# Variants of a minibinder against uracil-DNA glycosylase

The target was uracil-DNA glycosylase from Dielma fastidiosa.

Target sequence: MNNNEINAAWFIYKYHCNPESIKVVMINEVVPEDENDDFYVPNSSYSQSIIGLFSNAGMLCDMQELLEKGIYVCNAVKTPKEQSVIPILQIKDSLDELEAELALFDNLKVIMLMGDVARKAFNKIAKKQTGKNVIPSGSTYKLRHNEYYYHDIRVMLSYICTGGNLLIEKSKVTMISEDIQLMLSIIGDCHE

Starting binder sequence: MARRRAGERLSEPERRAKLFLIFGKVAKKFWRLVGRNPELEPFLDAFMELFQEKQKKVKNIREGERLERAMERFLERLERL

Co-folded model of the target and the binder:
């Protein structure tokens, strides 16, 4: 990923994604070690993971159809992890880029935080802007049922949507699918 | 609107973020233009190819802002056609 800012802009163009049509951003933990595994690469592991979760939520789609429905998926941490735990500095180094990415979408209605790394990254952005975290400390299991807002944007907390652990944790798949169904309800009530 | 301090160098991530915002504005302006003028859709590929080629050569914020203004002038001319 050479000069990633250029690639991000062309990514949106390449998939014929009008930024003003995006209503939801789902924020995954971290870019994959192999860039060919990332979202929007055809048949990538990241794409297959998201498509599977939407299928469980009752929506058969591909990544382009998600974009057409106004659903954009990205990673909070913009460099691959080198350790099992992502260092706080690596999260901090990605915040300006994540914030710029979110700023592209003028009509955003929902941000879904897929896991603890996404929660930490977004809270740091929000705290810088407003002085407060959006999602309080606590377990995702309890907190995911609460309503949170960043300005007028609904902020939802859910579980990490990529990685091998997702494939073996069926209860997490069920809970993520429930959270996706709620998100789809929020944006679908406008029409269709 | 994040403002860096006078004389302070941007870190590489800060520079990439700022360039993304600059180029994202141009991309949004082009999408709005195509939305108002569907006959311009055939120019989409040519515009984005030109924009990609020029973006690859940008080394700093000043060059990015210069490219932004050049592309905006191009879009204004395109709209008048």

All structures and changes in binding described here were computed, not measured.

## Arg32Val and Phe51Val

Together, Arg32Val and Phe51Val seemed to leave predicted affinity far below that of the starting design. Arg32, on the binder's first helix, had formed salt bridges with target Glu20 and Asp106, while Phe51, on the second, had no steady partner. The mutant could not be placed reliably. Losing the bridges was a plausible cause, but the two edits could not be separated.

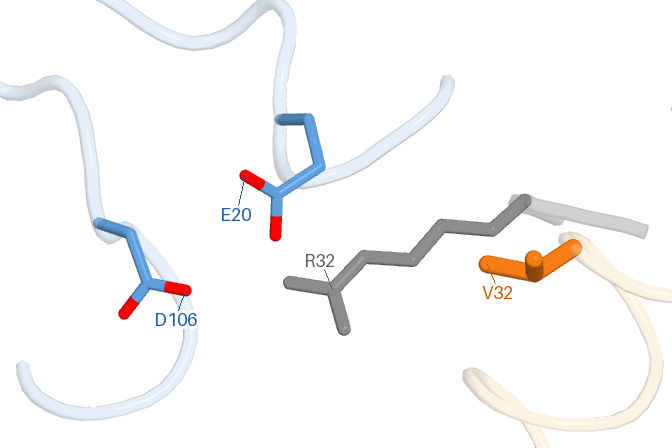
Arg32Val beside target Glu20 and Asp106, with the old side chain gray, the new one orange and target residues blue. Here and below, any dashes link polar atoms that lie close in one sampled model; the text follows the consensus of the predictions, so the two can differ.

## Arg16Met

The prediction for Arg16Met was strongly unfavorable, and the starting design stayed. From the first helix, Arg16 had lain against target Glu5 and Glu97, forming a salt bridge with the latter. With methionine, no convincing binding arrangement emerged, suggesting that this acidic patch needed the charge as well as a long side chain.

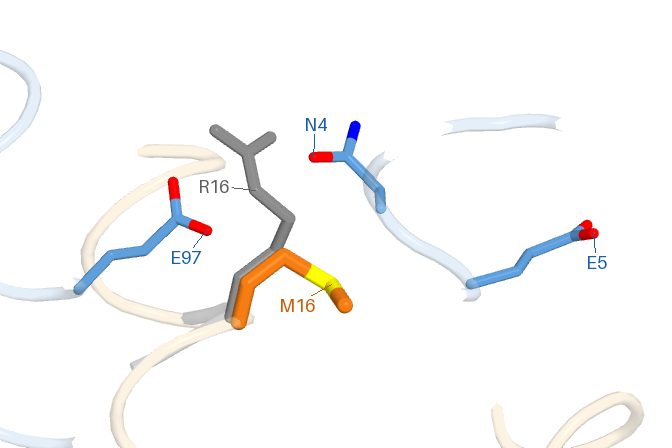
Arg16Met with target Asn4, Glu5 and Glu97.

## Phe20Met

Phe20Met came in as a predicted improvement and became the best design so far. The first-helix phenylalanine had touched target Ala8, Ala100, Glu101 and Leu104; methionine kept only Ala100 and Glu101. A flexible chain may have settled against the target helix more easily than a rigid ring, though the contacts alone did not explain the gain.

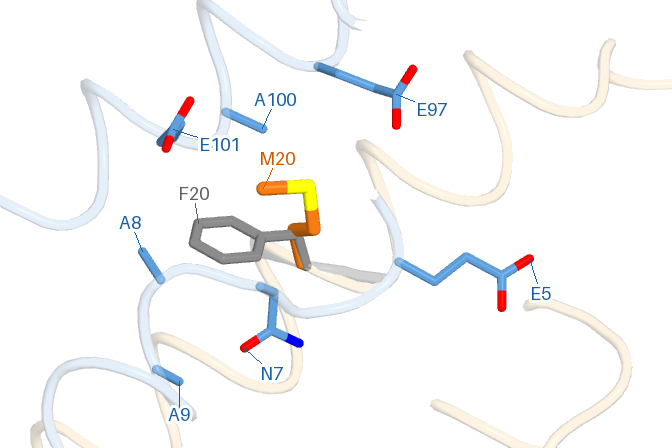
Phe20Met among target residues including Ala8, Ala100 and Glu101.

## Ser11Arg

With Ser11Arg added, binding was expected to be comparable, and the edit was not kept. The serine, in a binder loop, had made no lasting contact. Arginine formed a salt bridge with target Asp93, and the binder shifted. An ion pair made from a loop may barely repay the cost of ordering and desolvating its partners.

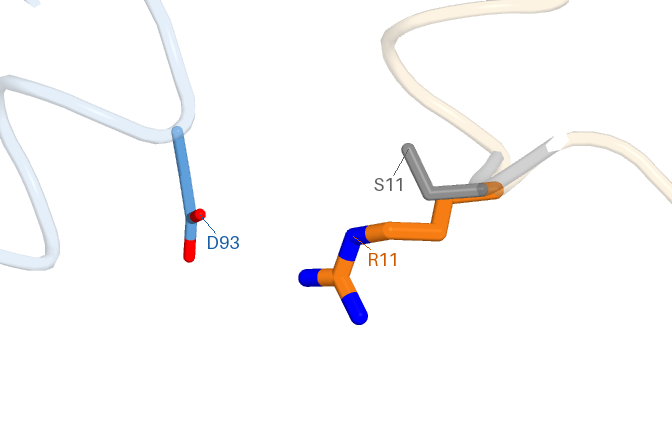
Ser11Arg with target Asp93.

## Lys28Leu and Asp45Val

Lys28Leu with Asp45Val appeared to lower modelled affinity sharply. On the first helix, Lys28 had rested against target Pro19 and Leu104, hydrogen-bonded to the backbone of Ala103 and Leu104, and paired with Asp106. On the second, Asp45 had hydrogen-bonded to target His16. Neither replacement could supply those polar interactions, and the mutant had no dependable placement. Either edit could have been responsible.

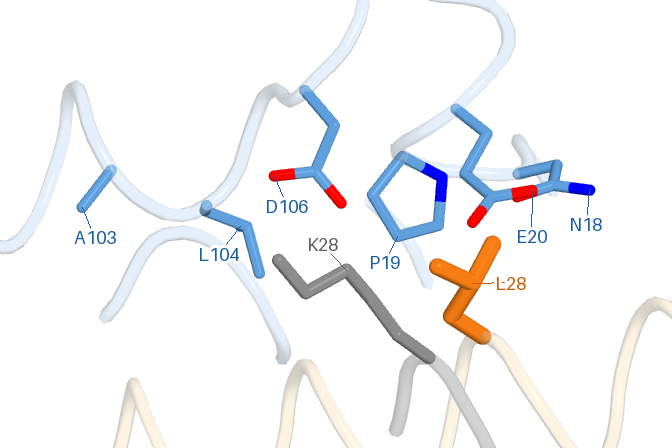
Lys28Leu, overlaid on the earlier design's pose, with target residues including Pro19, Ala103, Leu104 and Asp106.

## Met48Ile

For Met48Ile, the computed effect was negligible, so methionine stayed. This second-helix residue had leaned on target Tyr13, and isoleucine reached both Tyr13 and His16. The binder moved, bringing its Ala27 and Phe51 against Tyr13, with a hydrogen bond from the Ala27 backbone. The added contacts brought no predicted advantage.

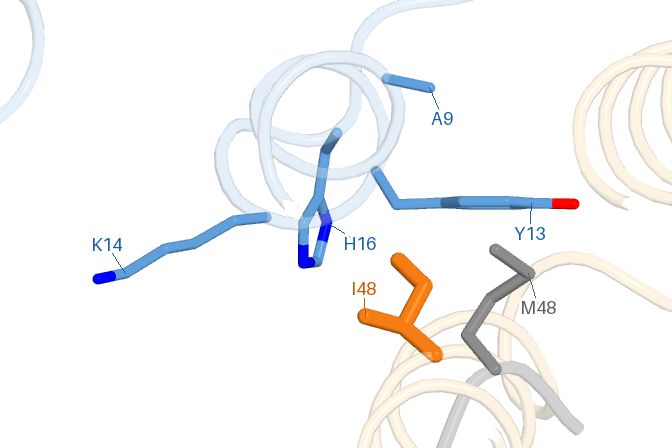
Met48Ile with target Ala9, Tyr13, Lys14 and His16.

## Arg32Met

Arg32Met registered as a large predicted regression from the best design so far. The salt bridges to target Glu20 and Asp106 disappeared, methionine found no stable partner, and the binder changed position. This mutant isolated position 32 and suggested, consistent with the earlier valine, that a nonpolar side chain suited this acidic site poorly.

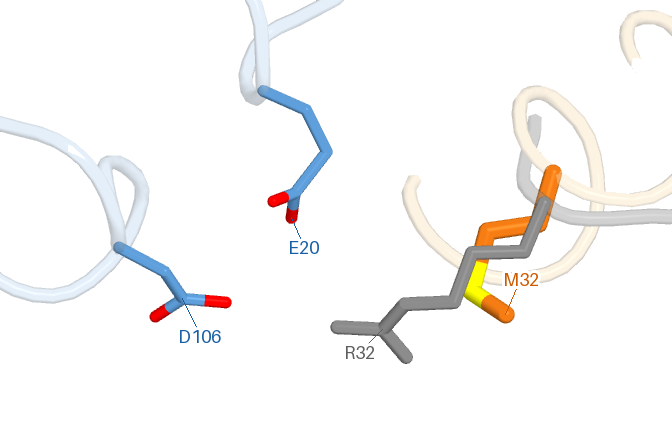
Arg32Met with target Glu20 and Asp106.

## Asp45Ser

If Asp45 became serine, binding was predicted to remain similar, and Asp45Ser was set aside. The hydrogen bond to target His16 gave way to a glancing contact. That bond therefore looked dispensable, which pointed toward Lys28Leu as the costly half of the earlier pair, although serine could not show what valine would do at position 45.

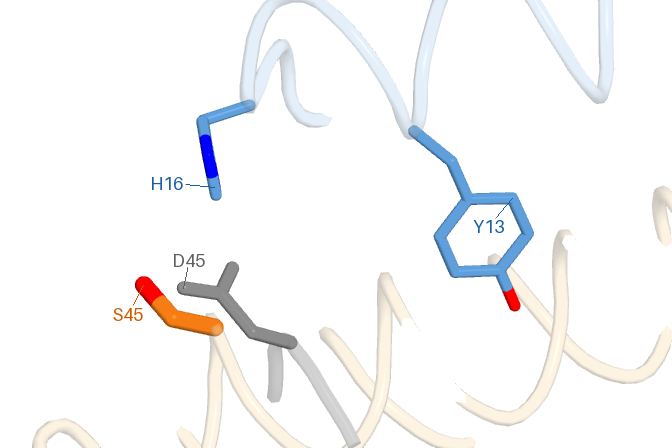
Asp45Ser with target Tyr13 and His16.

## Trp31Ile

Trp31Ile seemed to leave computed affinity much lower. The tryptophan, on the first helix, had spread across target His16, Cys17, Asn18 and Pro19, where a loop runs into a helix. The mutant could not be positioned with confidence, probably because a small branched side chain could not cover the surface that the broad indole had.

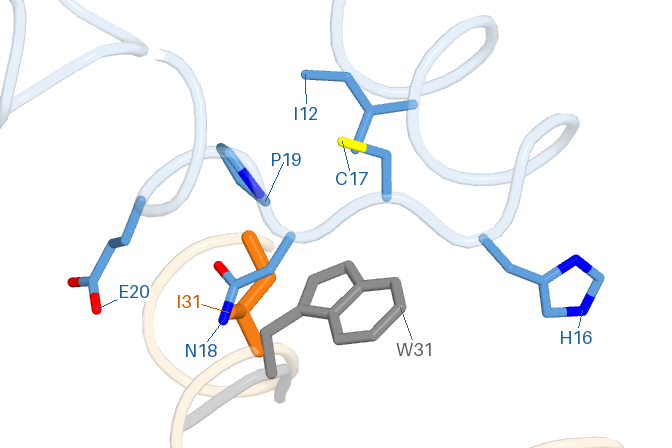
Trp31Ile, overlaid on the earlier design's pose, with target residues including His16, Cys17, Asn18 and Pro19.

## Glu49His

Glu49His was neutral in the prediction and was not carried forward. Glutamate and histidine alike only grazed target Tyr13 from the second helix. Binder Pro13 gained a contact with target Glu97, but position 49 itself seemed too peripheral for this swap to matter.

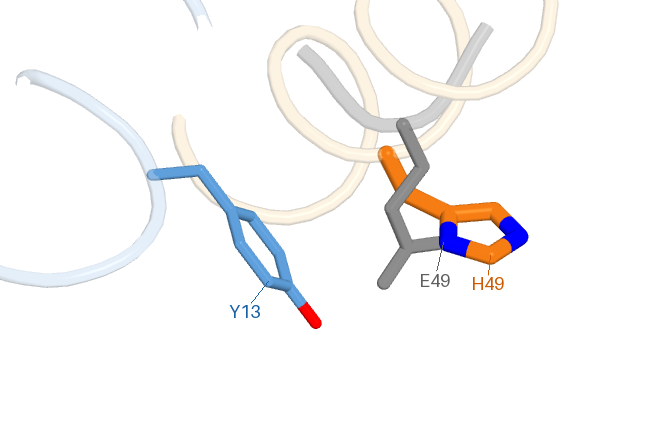
Glu49His with target Tyr13.

## Lys18Leu

Lys18Leu marked a large predicted improvement and joined Phe20Met in the best design so far. Neither side chain made steady contact with the target from this first-helix position, so the effect was presumably indirect. Leucine favors helices and may have altered how this one packed or sat.

Elsewhere, binder Pro13 met target Asp93, binder Arg16 hydrogen-bonded to the backbone of target Asn4, and binder Glu14 no longer sat near the like charge of target Asp96. Binder Glu41 replaced Asp45 as the hydrogen-bond partner of target His16, while binder Lys28 lost its bond to the backbone of target Leu104. Relief of the charge repulsion may have helped, but no single change could be credited.

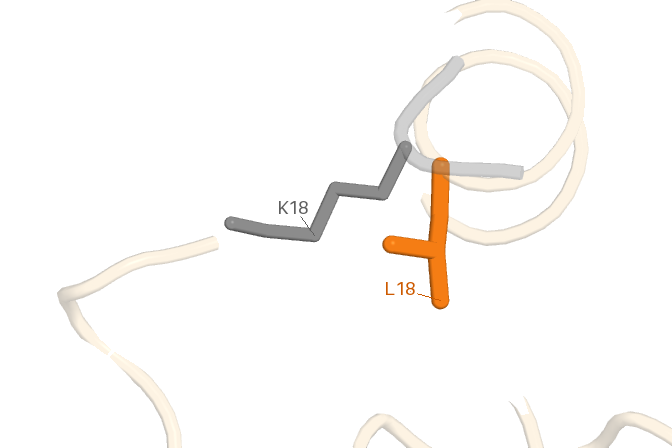
Lys18Leu, with no target residue near enough to be drawn.

## Phe51Tyr

With Phe51Tyr, binding was expected to be about the same, and phenylalanine stayed. By now binder Phe51 rested on target Trp10. Tyrosine only brushed that ring, and the bond from binder Arg16 to the backbone of target Asn4 was lost, both at little apparent cost.

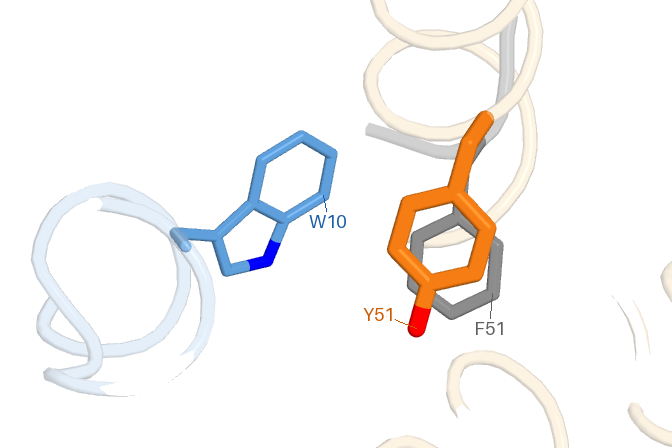
Phe51Tyr with target Trp10.

## Phe51Trp

Phe51Trp appeared to leave predicted affinity where it was and was not adopted. The larger ring held no persistent contact with target Trp10, suggesting that direct packing from binder position 51 was not essential.

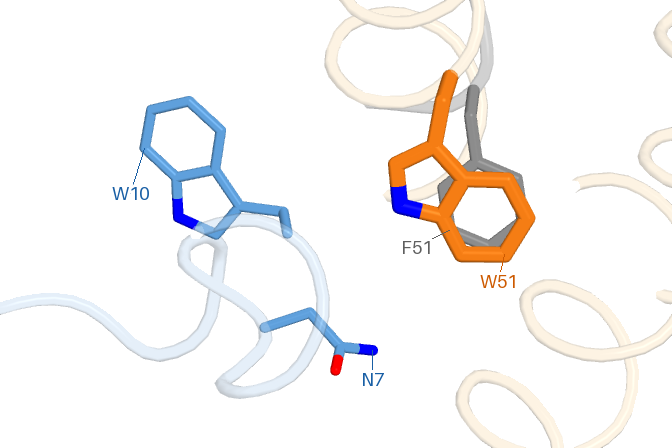
Phe51Trp with target Asn7 and Trp10.

## Phe51Gln

The computed verdict on Phe51Gln was unfavorable. Glutamine lost the contact with target Trp10. Binder Met20 traded target Ala9 for Ala8, the backbones of binder Val26 and Ala27 gained hydrogen bonds to target Tyr13, and binder Arg16 lost its bond to target Asn4. Since tryptophan had also given up Trp10 without penalty, the likelier explanation was that an aromatic residue here supported the binder's own helix packing.

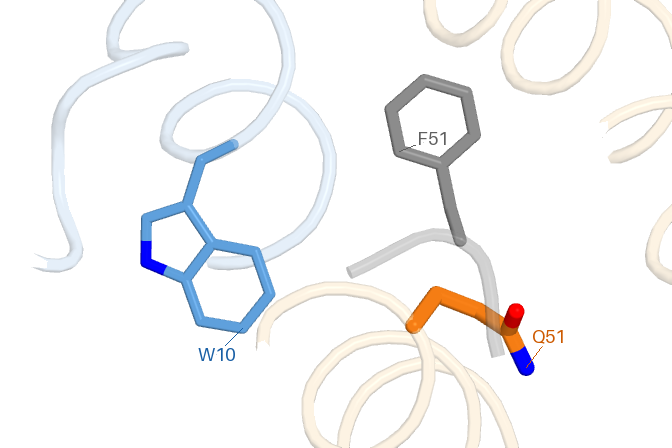
Phe51Gln with target Trp10.

## Ala27Phe and Phe43Tyr

Ala27Phe with Phe43Tyr came out as a predicted improvement on the best design so far, and both were kept. On the first helix, Ala27 had lacked a steady partner, whereas phenylalanine reached target Tyr13 and Pro19, both good surfaces for an aromatic ring. Position 43, on the second helix, made no regular target contact before or after.

Binder Leu19 and Gln55 also gained contacts with target Trp10, and binder Trp31 hydrogen-bonded to the backbone of target Cys17. Binder Arg16 lost its bond to target Asn4, and binder Met48 left Trp10. The new ring at 27 was the more obvious explanation, but neither edit was tested alone.

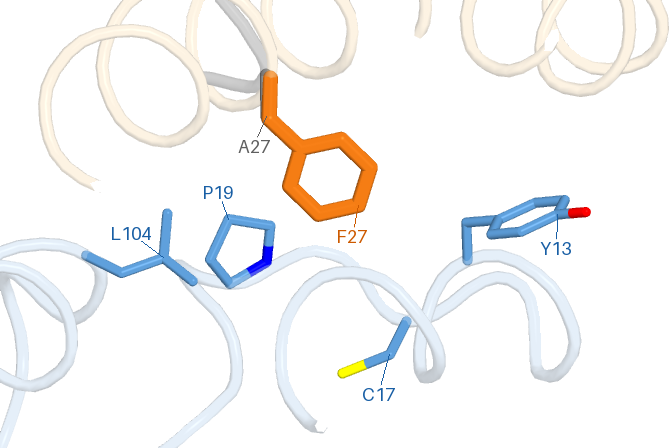
Ala27Phe with target Tyr13, Cys17, Pro19 and Leu104.

## Arg32His

With Arg32His in place, binding was predicted to be comparable, and arginine was retained. Histidine lost the salt bridges to target Glu20 and Asp106 and made no lasting contact of its own, so those bridges were not indispensable here. A polar residue may have suited the site better than methionine or valine, or the intervening edits may have made the binder less reliant on it.

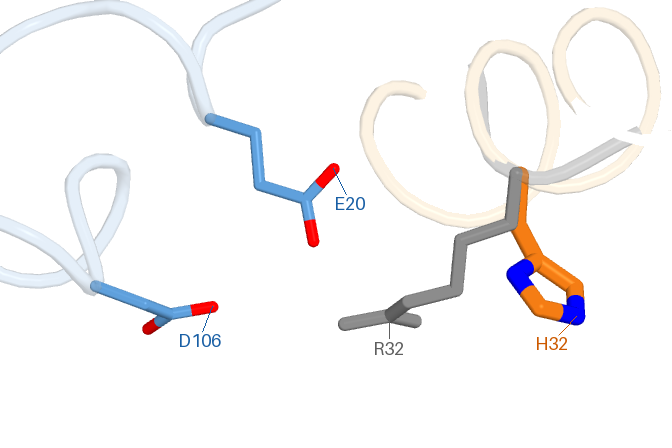
Arg32His with target Glu20 and Asp106.

## Met48His

Met48His seemed to leave modelled affinity unchanged and was not kept. Histidine lay against target Tyr13 as methionine had, while binder Arg32 lost its salt bridge to target Asp106. Taken with the isoleucine mutant, this suggested that quite different side chains could serve at position 48.

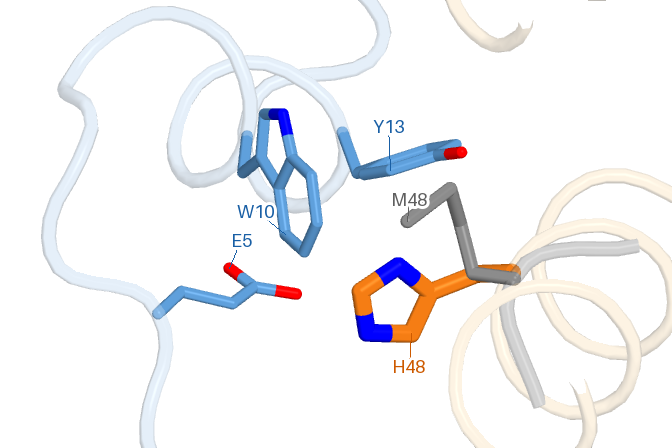
Met48His with target Glu5, Trp10 and Tyr13.

## The final design and what the target favored

The best design overall carried Lys18Leu, Phe20Met, Ala27Phe and Phe43Tyr. It was predicted to bind far better than the start, with a confidently modelled interface.

Final binder sequence: MARRRAGERLSEPERRALLMLIFGKVFKKFWRLVGRNPELEPYLDAFMELFQEKQKKVKNIREGERLERAMERFLERLERL

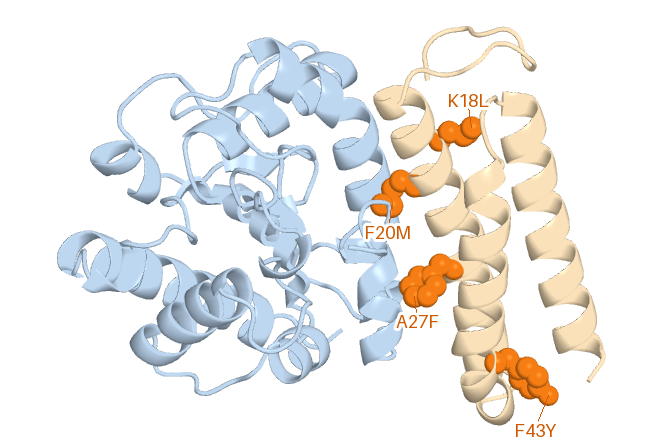
The whole final complex, with the target pale blue, the binder pale orange and side chains that differ from the start as orange spheres.

The predictions favored a first helix with positive charges flanking a hydrophobic face. Binder Arg16 paired with target Glu97, and binder Lys28 engaged target Asp106 and the Ala103 backbone, though Lys28 was only changed within a pair. Flexible Met20 was preferred to phenylalanine against target Ala100 and Glu101, and broad Trp31 to isoleucine over target His16 to Pro19. Leucine was favored at binder position 18 despite having no steady target contact, as was Phe27, against target Tyr13 and Pro19, in combination with Tyr43.

The second helix, facing target Trp10, Tyr13 and His16, was more tolerant: single edits at binder positions 45, 48 and 49 changed little, and 51 accepted each aromatic residue tried. The predictions argued against removing the charge at 16 and probably 28, shrinking Trp31, putting glutamine at 51, or placing a nonpolar residue at 32, where arginine or, in the final background, histidine served.